# Side-chain preferences at a binding site on a DUF192 protein

A histidine, set on a strand just ahead of two consecutive phenylalanines, marked the site studied on a DUF192 domain-containing protein from the Terrabacteria group. An 82-residue minibinder was mutated against it, and each mutant was compared with the parent, the best design at that point. All structures and effects on binding described here came from computational prediction, not from experiment.

Target sequence: MKEYYLLLGNKKIKIKKASKFLQRLIGLIGKKEFNYGLLFNNCNSIHTFFMRTEIDIIAFDNDNKIIYFKSKVPKNKILKIKNNLKDTSIIELPSNTIKNLNIGDKLTFKSK

Starting binder: GLRRLYRRLERLDRELQELGGIRSPGFYYSPEDLAEAAKENLGKEIEVDNADDSPEERAKVRREVAILRERGRVIIEIVAAQ

Backbone model:
Amino acid sequence: MKEYYLLLGNKKIKIKKASKFLQRLIGLIGKKEFNYGLLFNNCNSIHTFFMRTEIDIIAFDNDNKIIYFKSKVPKNKILKIKNNLKDTSIIELPSNTIKNLNIGDKLTFKSK
Amino acid sequence: GLRRLYRRLERLDRELQELGGIRSPGFYYSPEDLAEAAKENLGKEIEVDNADDSPEERAKVRREVAILRERGRVIIEIVAAQ
């Protein structure tokens, strides 16, 4: 999995690019990392079914412009993003990560 | 056995991706935590936000919900078998 960092204000958050095998749930035994985000390209829908906690989400287009965001998305929800599937990416973040975002702001990613 | 359960899980995940792109299963801490969450929520309603009101979208959402529920059942079974 390729890793990036998302810059949010003065915070730097490790982002892991999700593959279809991040859905393999057994491989998460013993992981204590909860301070990273999951990036899904070509994705305009998320679910929080079976989550134990709330999450923050940011949806953005291929120019890295924010098109939607929501803090503290509750569990047991399907949330649709009204944007073209091929032009939409979603980041799932730990709850309370989002602060002072605006629609249209450009996300900055830093590789390594 | 466990092999069949993992194949079932992989099929369900593939079906979700085909319905509307990659769908996040969320963050997980351990298989036991995930199985407990599944047991707590399997029979509860899933709230859907911002879905279009077309017949096609409604059918798609119904299929997504069904797959998510079955995925939860398979996960519970996998954890119980270990």

In the starting model, binder E47 and D49 paired their backbone with the target strand carrying N76, I78 and K80. Binder I46, V48 and L68 covered a largely hydrophobic patch formed by target H47, F49 and I78. Below, residues belong to the binder unless assigned to the target.

## 1. S24Y, I46E and G72N

The first mutant carried S24Y, I46E and G72N, which greatly worsened predicted binding and left no reliable pose. S24 and G72 had only grazed the target, whereas I46 had rested on target F49, K77 and I78. Placing a carboxylate on that mostly nonpolar surface was a plausible cause.

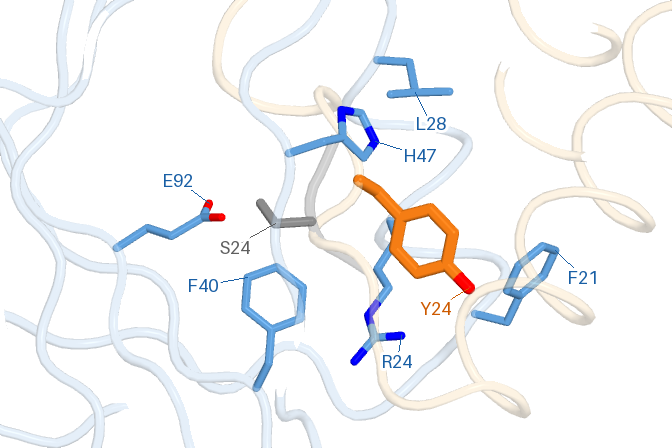
S24Y is shown with target F40, H47 and E92, the old side chain gray, the new one orange and the target residues blue. Throughout, dashed lines are the polar contacts of just the one model drawn; the text follows the consensus of the predictions, so the two can differ.

## 2. A38S, V48Q and N50D

Modelled together, A38S, V48Q and N50D appeared to impair binding severely, and the binder could not be placed with confidence. A38 had contacted target F50, V48 target I78, and N50 target K80. Making two hydrophobic contacts polar probably contributed.

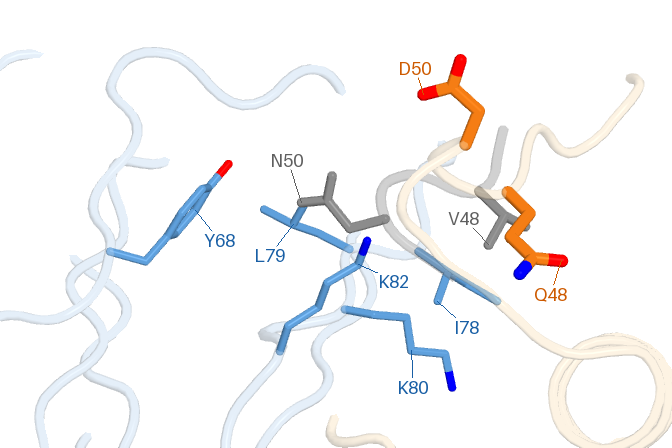
N50D and V48Q are overlaid on the parent's pose beside target I78, L79 and K80.

## 3. R23D, P31Q and A51Y

The predicted affinity of the R23D, P31Q and A51Y mutant sank far below the parent's, with no dependable complex. R23 had brushed target S45 and H47, A51 had grazed target K80, and P31 had lacked a steady partner. These sparse contacts did not explain the loss.

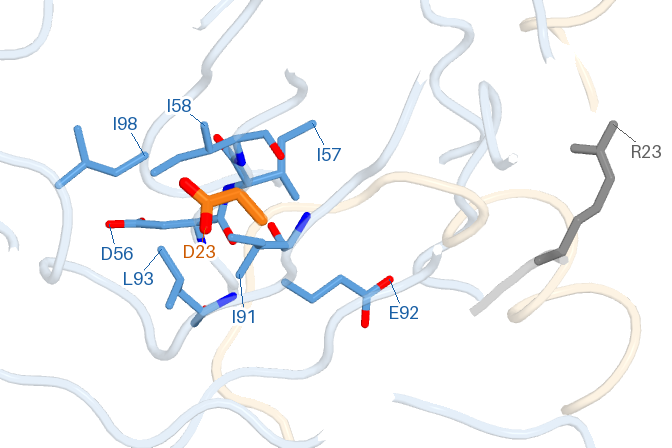
R23D is overlaid on the parent's pose with target D56, E92 and L93.

## 4. E10K, F27Y and D33Q

E10K, F27Y and D33Q yielded a binder predicted to be about equivalent to the parent, which was kept. Salt bridges from E10 to target R24 and from D33 to target R52 disappeared, and residue 27 moved from the patch around target L38 and M51 to target L22. New contacts from R23 and Y28 may have compensated.

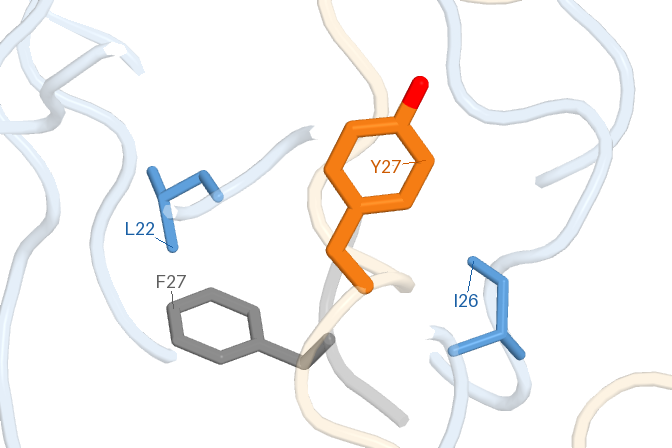
F27Y is shown in the mutant's pose with target L22 and I26.

## 5. I22M, D49E and L68I

Computed binding after I22M, D49E and L68I was much stronger, and this mutant became the parent. I22 had scarcely reached target S45, but the flexible M22 lay across target S45, I46, H47 and I78. E49, one methylene longer than aspartate, kept the strand pairing and the salt bridge to target K77 while adding a bridge to target K70 and a hydrogen bond to target Y68. I68 retained leucine's partners. Greater reach at positions 22 and 49 was the likely benefit, although neither was tested alone.

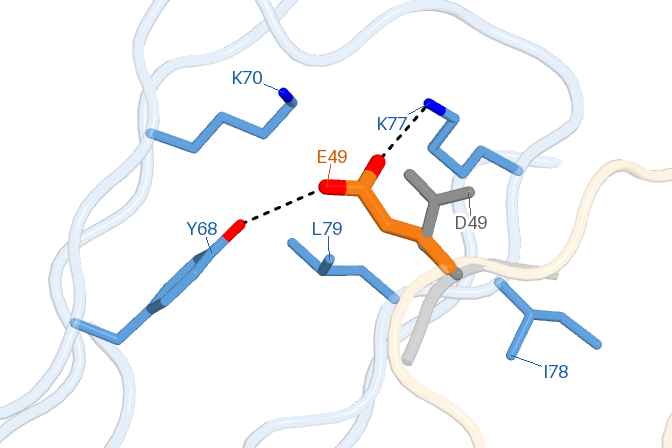
D49E is shown with target Y68, K70 and K77.

## 6. G21I, K60R and E64Q

Under G21I, K60R and E64Q, interaction was predicted to be disfavoured. I21 took over the contacts of M22 with target S45, H47 and I78. R60 hardly met target K80, near which K60 had placed a like charge, while Q64 reduced a salt bridge with that lysine to a hydrogen bond. Displacing the methionine or losing the charge pair could have been responsible.

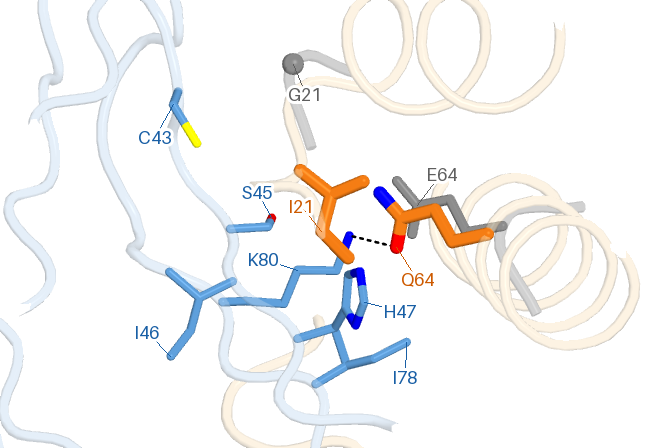
G21I and E64Q are shown in the mutant's pose with target S45, H47, I78 and K80.

## 7. Y6M, M22W and Y29A

Next came Y6M, M22W and Y29A, which sharply worsened modelled binding. The pose shifted, with W22 lying on target F40 and C43, perhaps too bulky for methionine's place. Removing the tyrosines also cost packing against target L28, K32 and R52.

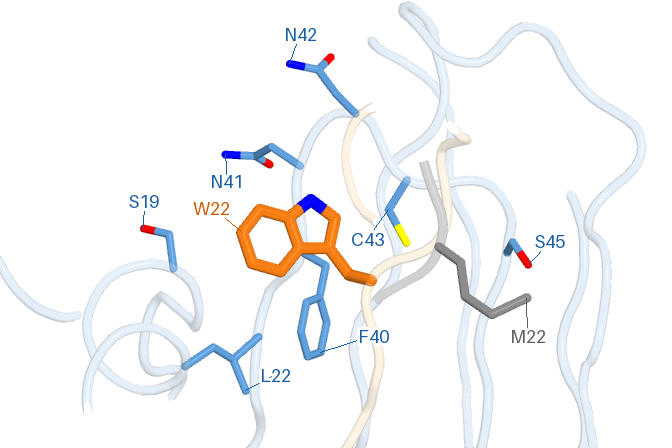
M22W is shown with target F40, C43 and S45.

## 8. Y29E, D52N and G72F

In the model, Y29E, D52N and G72F appeared to leave binding essentially unaffected, and they were not retained. E29 formed a salt bridge with target R52, and F72 met target F49 and F50. These gains may have been offset by the lost bridge from D52 to target K82 and by reduced M22 packing in a shifted pose.

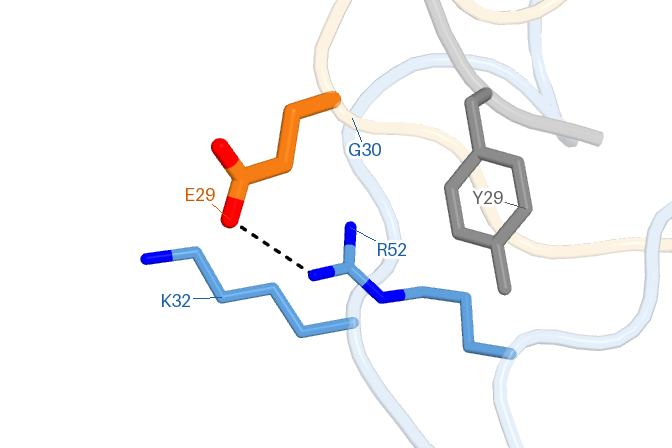
Y29E is shown in the mutant's pose with target K32 and R52.

## 9. Q17R, Y28R and R71Q

The expected affinity of the Q17R, Y28R and R71Q mutant rose above that of the parent, which it replaced. Y28 had rested on target I26 and G27. In a shifted pose, R28 lay along target Y36 and L38, hydrogen-bonded to the backbone of the former and made a salt bridge with target E92. Arginine's long stem and charged tip seemed suited to this mixed surface. Q71 also gained packing on target F50, so the credit may have been shared, while residue 17 still had no steady contact.

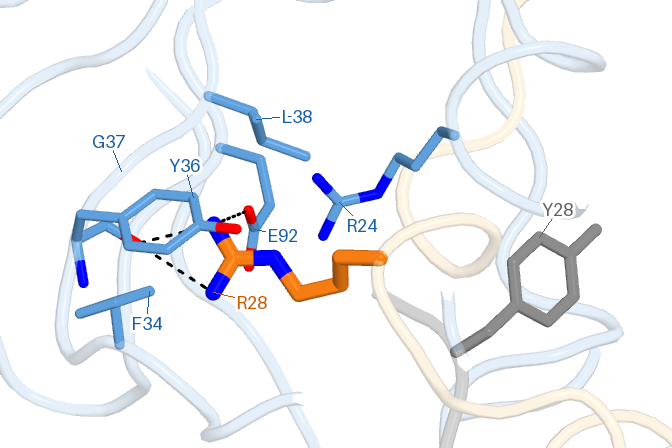
Y28R is shown in the mutant's pose with target Y36, L38 and E92.

## 10. M22L, Y29E and I68L

Applied to the new parent, M22L, Y29E and I68L yielded a binder of similar predicted strength and were not adopted. Both leucines kept their predecessors' partners, including target H47 and I78, suggesting that similarly sized hydrophobic residues could serve. E29 preserved a hydrogen bond to the backbone of target R52.

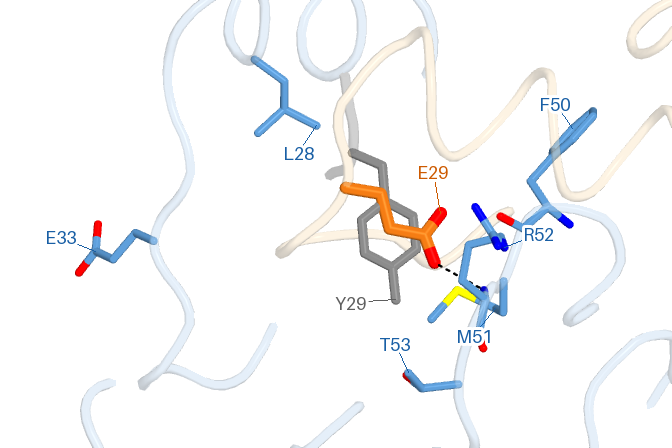
Y29E is shown with target M51 and R52.

## 11. L16I, M22K and R23K

Predicted binding after L16I, M22K and R23K was weaker. K22 gained a salt bridge with target E92 but left target I78, and K23 lost the backbone hydrogen bonds that R23 had made with target S45 and H47. Residue 16 remained peripheral. The new charge pair apparently could not repay the loosening of the loop.

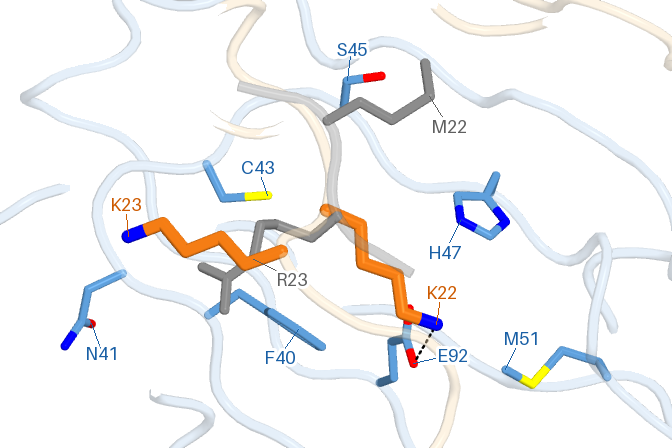
M22K and R23K are shown with target F40, S45, H47 and E92.

## 12. Y6A, R28Y and E47Y

Under Y6A, R28Y and E47Y, modelled interaction was strongly disfavoured, and no trustworthy pose emerged. Y6 had contacted target L25, R28 had bridged to target E92, and E47 had paired with target N76 and I78. With three separate anchors altered, the cause could not be assigned.

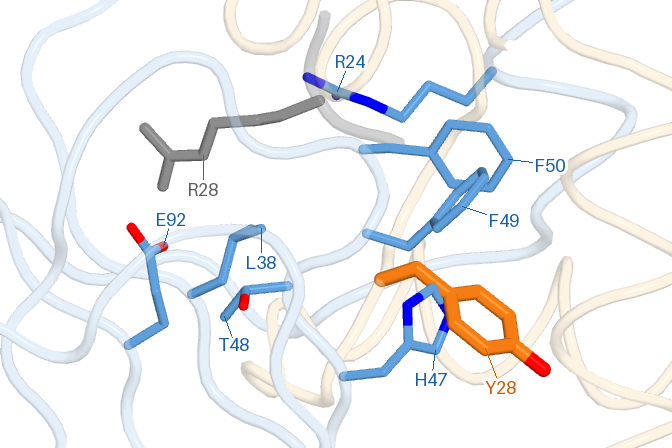
R28Y is overlaid on the parent's pose with target L38, H47 and E92.

## 13. R28Y, E49D and Q71R

This mutant combined the reversions R28Y, E49D and Q71R, which worsened predicted binding. The pose shifted, Y28 lost the bridge to target E92, the shorter D49 no longer reached target K70, and R71 left target F50. This supported the value of the earlier mutations as a group, without separating them.

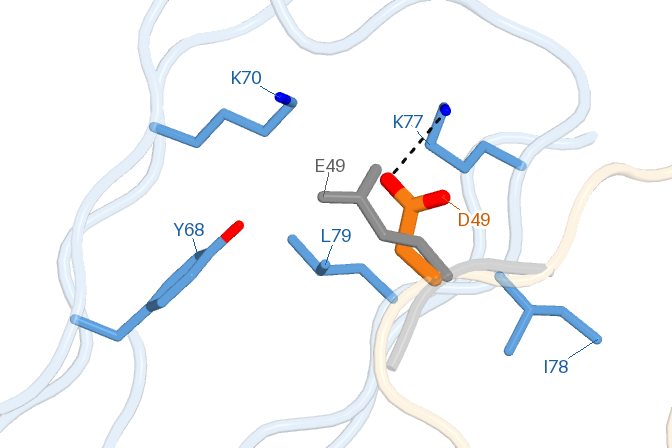
E49D is shown with target Y68, K70 and K77.

## 14. L9E, P25R and E40S

When modelled, L9E, P25R and E40S appeared to impair binding. R25 formed a salt bridge with target E92 but gave up proline's packing on target F40 and I46. E9 abandoned target F21, and S40 lost the bridge to target K75. Together these losses probably outweighed the new ion pair.

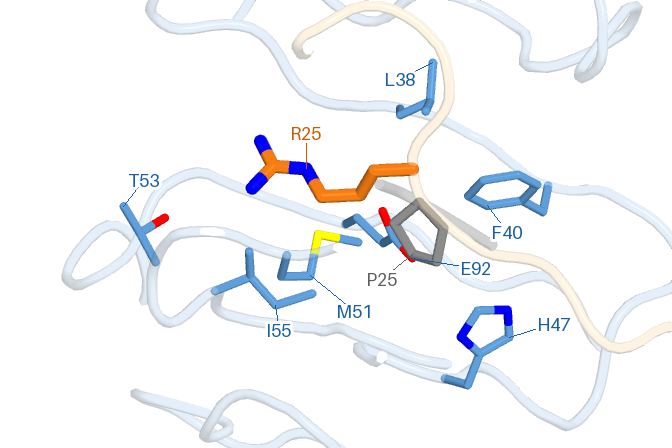
P25R is shown with target F40, M51 and E92.

## 15. Y6F, N41T and Q71V

The computed affinity of the Y6F, N41T and Q71V mutant fell far below the parent's. T41 lacked asparagine's hydrogen bond to the backbone of target F49, and F6 left target L25, although V71 still met target F50. The pose shifted and R23 lost its pairing with target S45 and H47, which may explain the size of the decline.

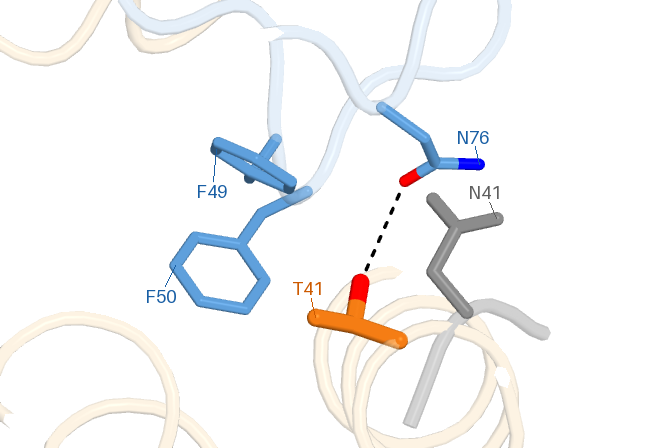
N41T is shown with target F49, F50 and N76.

## 16. G21E, E47M and E49Q

G21E, E47M and E49Q yielded a much looser binder in the prediction, with no credible placement. The strand lost two negative charges facing target lysines, including the one that had bridged to target K70 and K77. Replacing the flexible G21 may also have strained the loop.

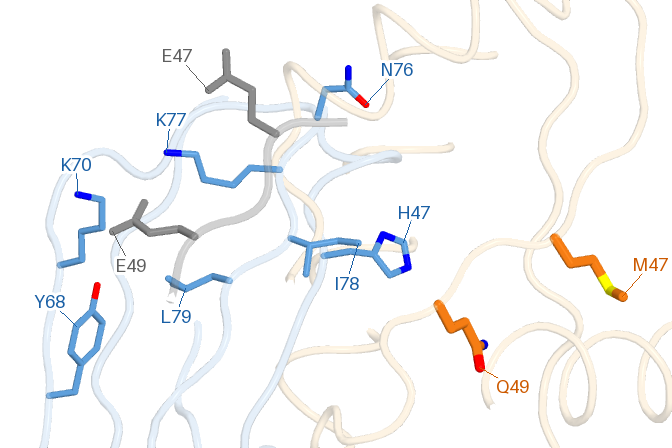
E49Q and E47M are overlaid on the parent's pose beside target K70, K77 and I78.

## 17. Y29I, P31A and N50Y

Modelled binding after Y29I, P31A and N50Y was about the same, so the parent stood. I29 and Y50 lost hydrogen bonds to the backbones of target R52 and K80, respectively. A31 gained nonpolar contacts with target L28 and I29, possibly restoring the balance.

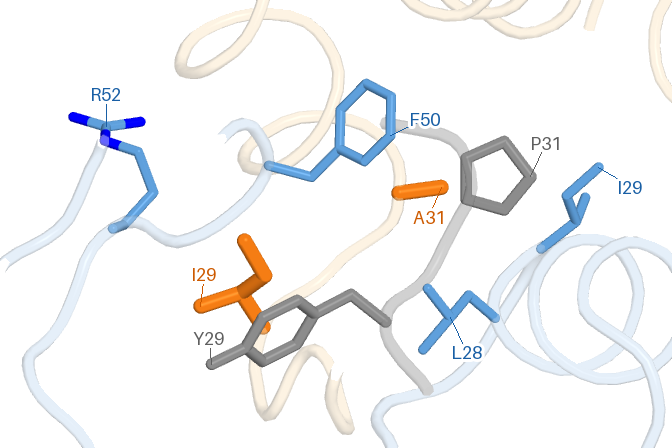
Y29I and P31A are shown in the mutant's pose with target L28, I29 and R52.

## 18. L34I, E45G and E47I

Under L34I, E45G and E47I, interaction was predicted to be heavily disfavoured, and the pose became uncertain. L34 had rested on target F50, while E45 and E47 had made backbone hydrogen bonds around target N76. Such bonds need no particular side chain, so added flexibility or lost negative charge may have mattered.

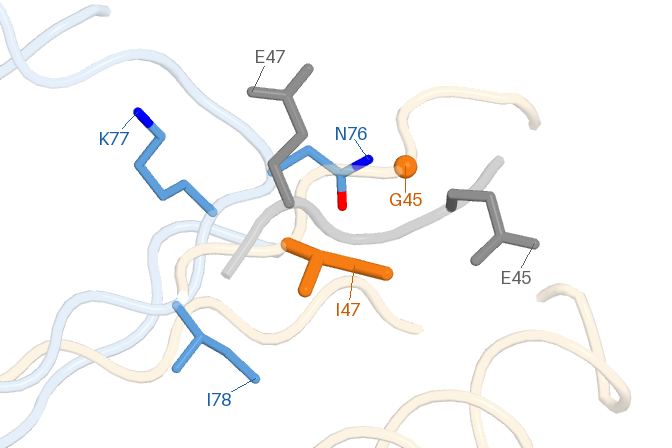
E47I and E45G are overlaid on the parent's pose beside target N76, K77 and I78.

## 19. D13M, I68V and Q82E

This mutant carried D13M, I68V and Q82E, which greatly worsened computed binding. In a shifted pose, the smaller V68 kept target H47 and F49 but lost target I78, plausibly leaving the patch underfilled. Residue 13 moved from target F21 to target L25, and residue 82 remained without a steady contact.

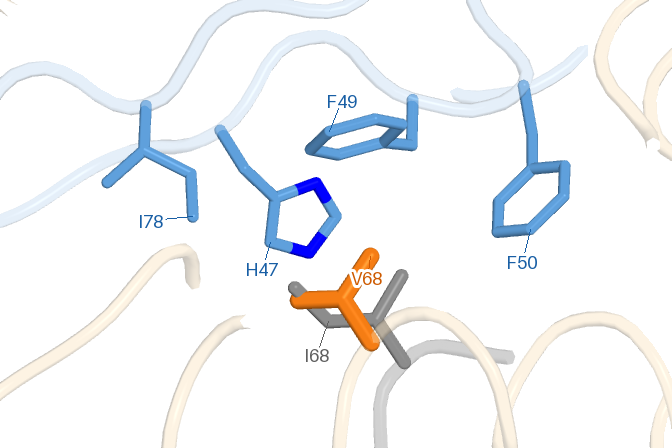
I68V is shown with target H47, F49 and I78.

## What the predictions favoured

The best design was mutant 9, which carried Q17R, I22M, Y28R, D49E, L68I and R71Q and was predicted to bind far better than the starting binder.

Final binder: GLRRLYRRLERLDRELRELGGMRSPGFRYSPEDLAEAAKENLGKEIEVENADDSPEERAKVRREVAIIREQGRVIIEIVAAQ

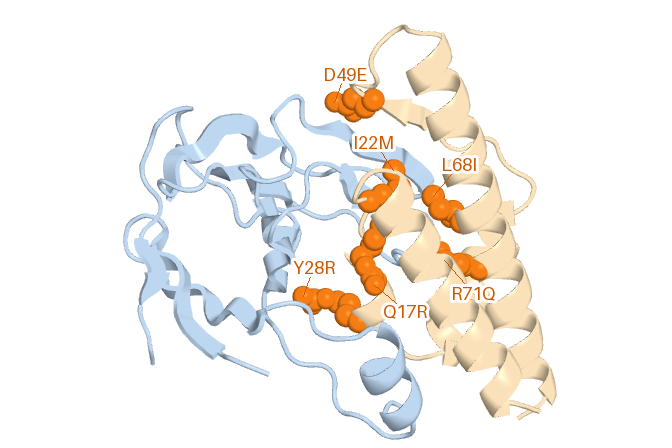
The final complex is shown with the target pale blue, the binder pale orange and the side chains that differ from the start as orange spheres.

Because mutations always came in threes, preferences at single positions remained inferences. The predictions favoured an acidic binder strand paired with target N76, I78 and K80, with glutamate at position 49 reaching both target K70 and K77. Every mutant that replaced E47 fared far worse. Beside this strand, the patch of target H47, F49 and I78 was best covered by aliphatic side chains: I46, V48, isoleucine or leucine at 68, and methionine or leucine at 22.

Around that core, the models favoured R23 paired with target S45 and H47, P25 against target F40, arginine at 28 reaching target E92, N41 bonded to the backbone of target F49, and E64 beside target K80. Position 29 accepted glutamate or isoleucine. The predictions argued against polar residues at 46 and 48, tryptophan or lysine at 22, a smaller side chain at 68, and removal of the acidic residues facing the target's lysines.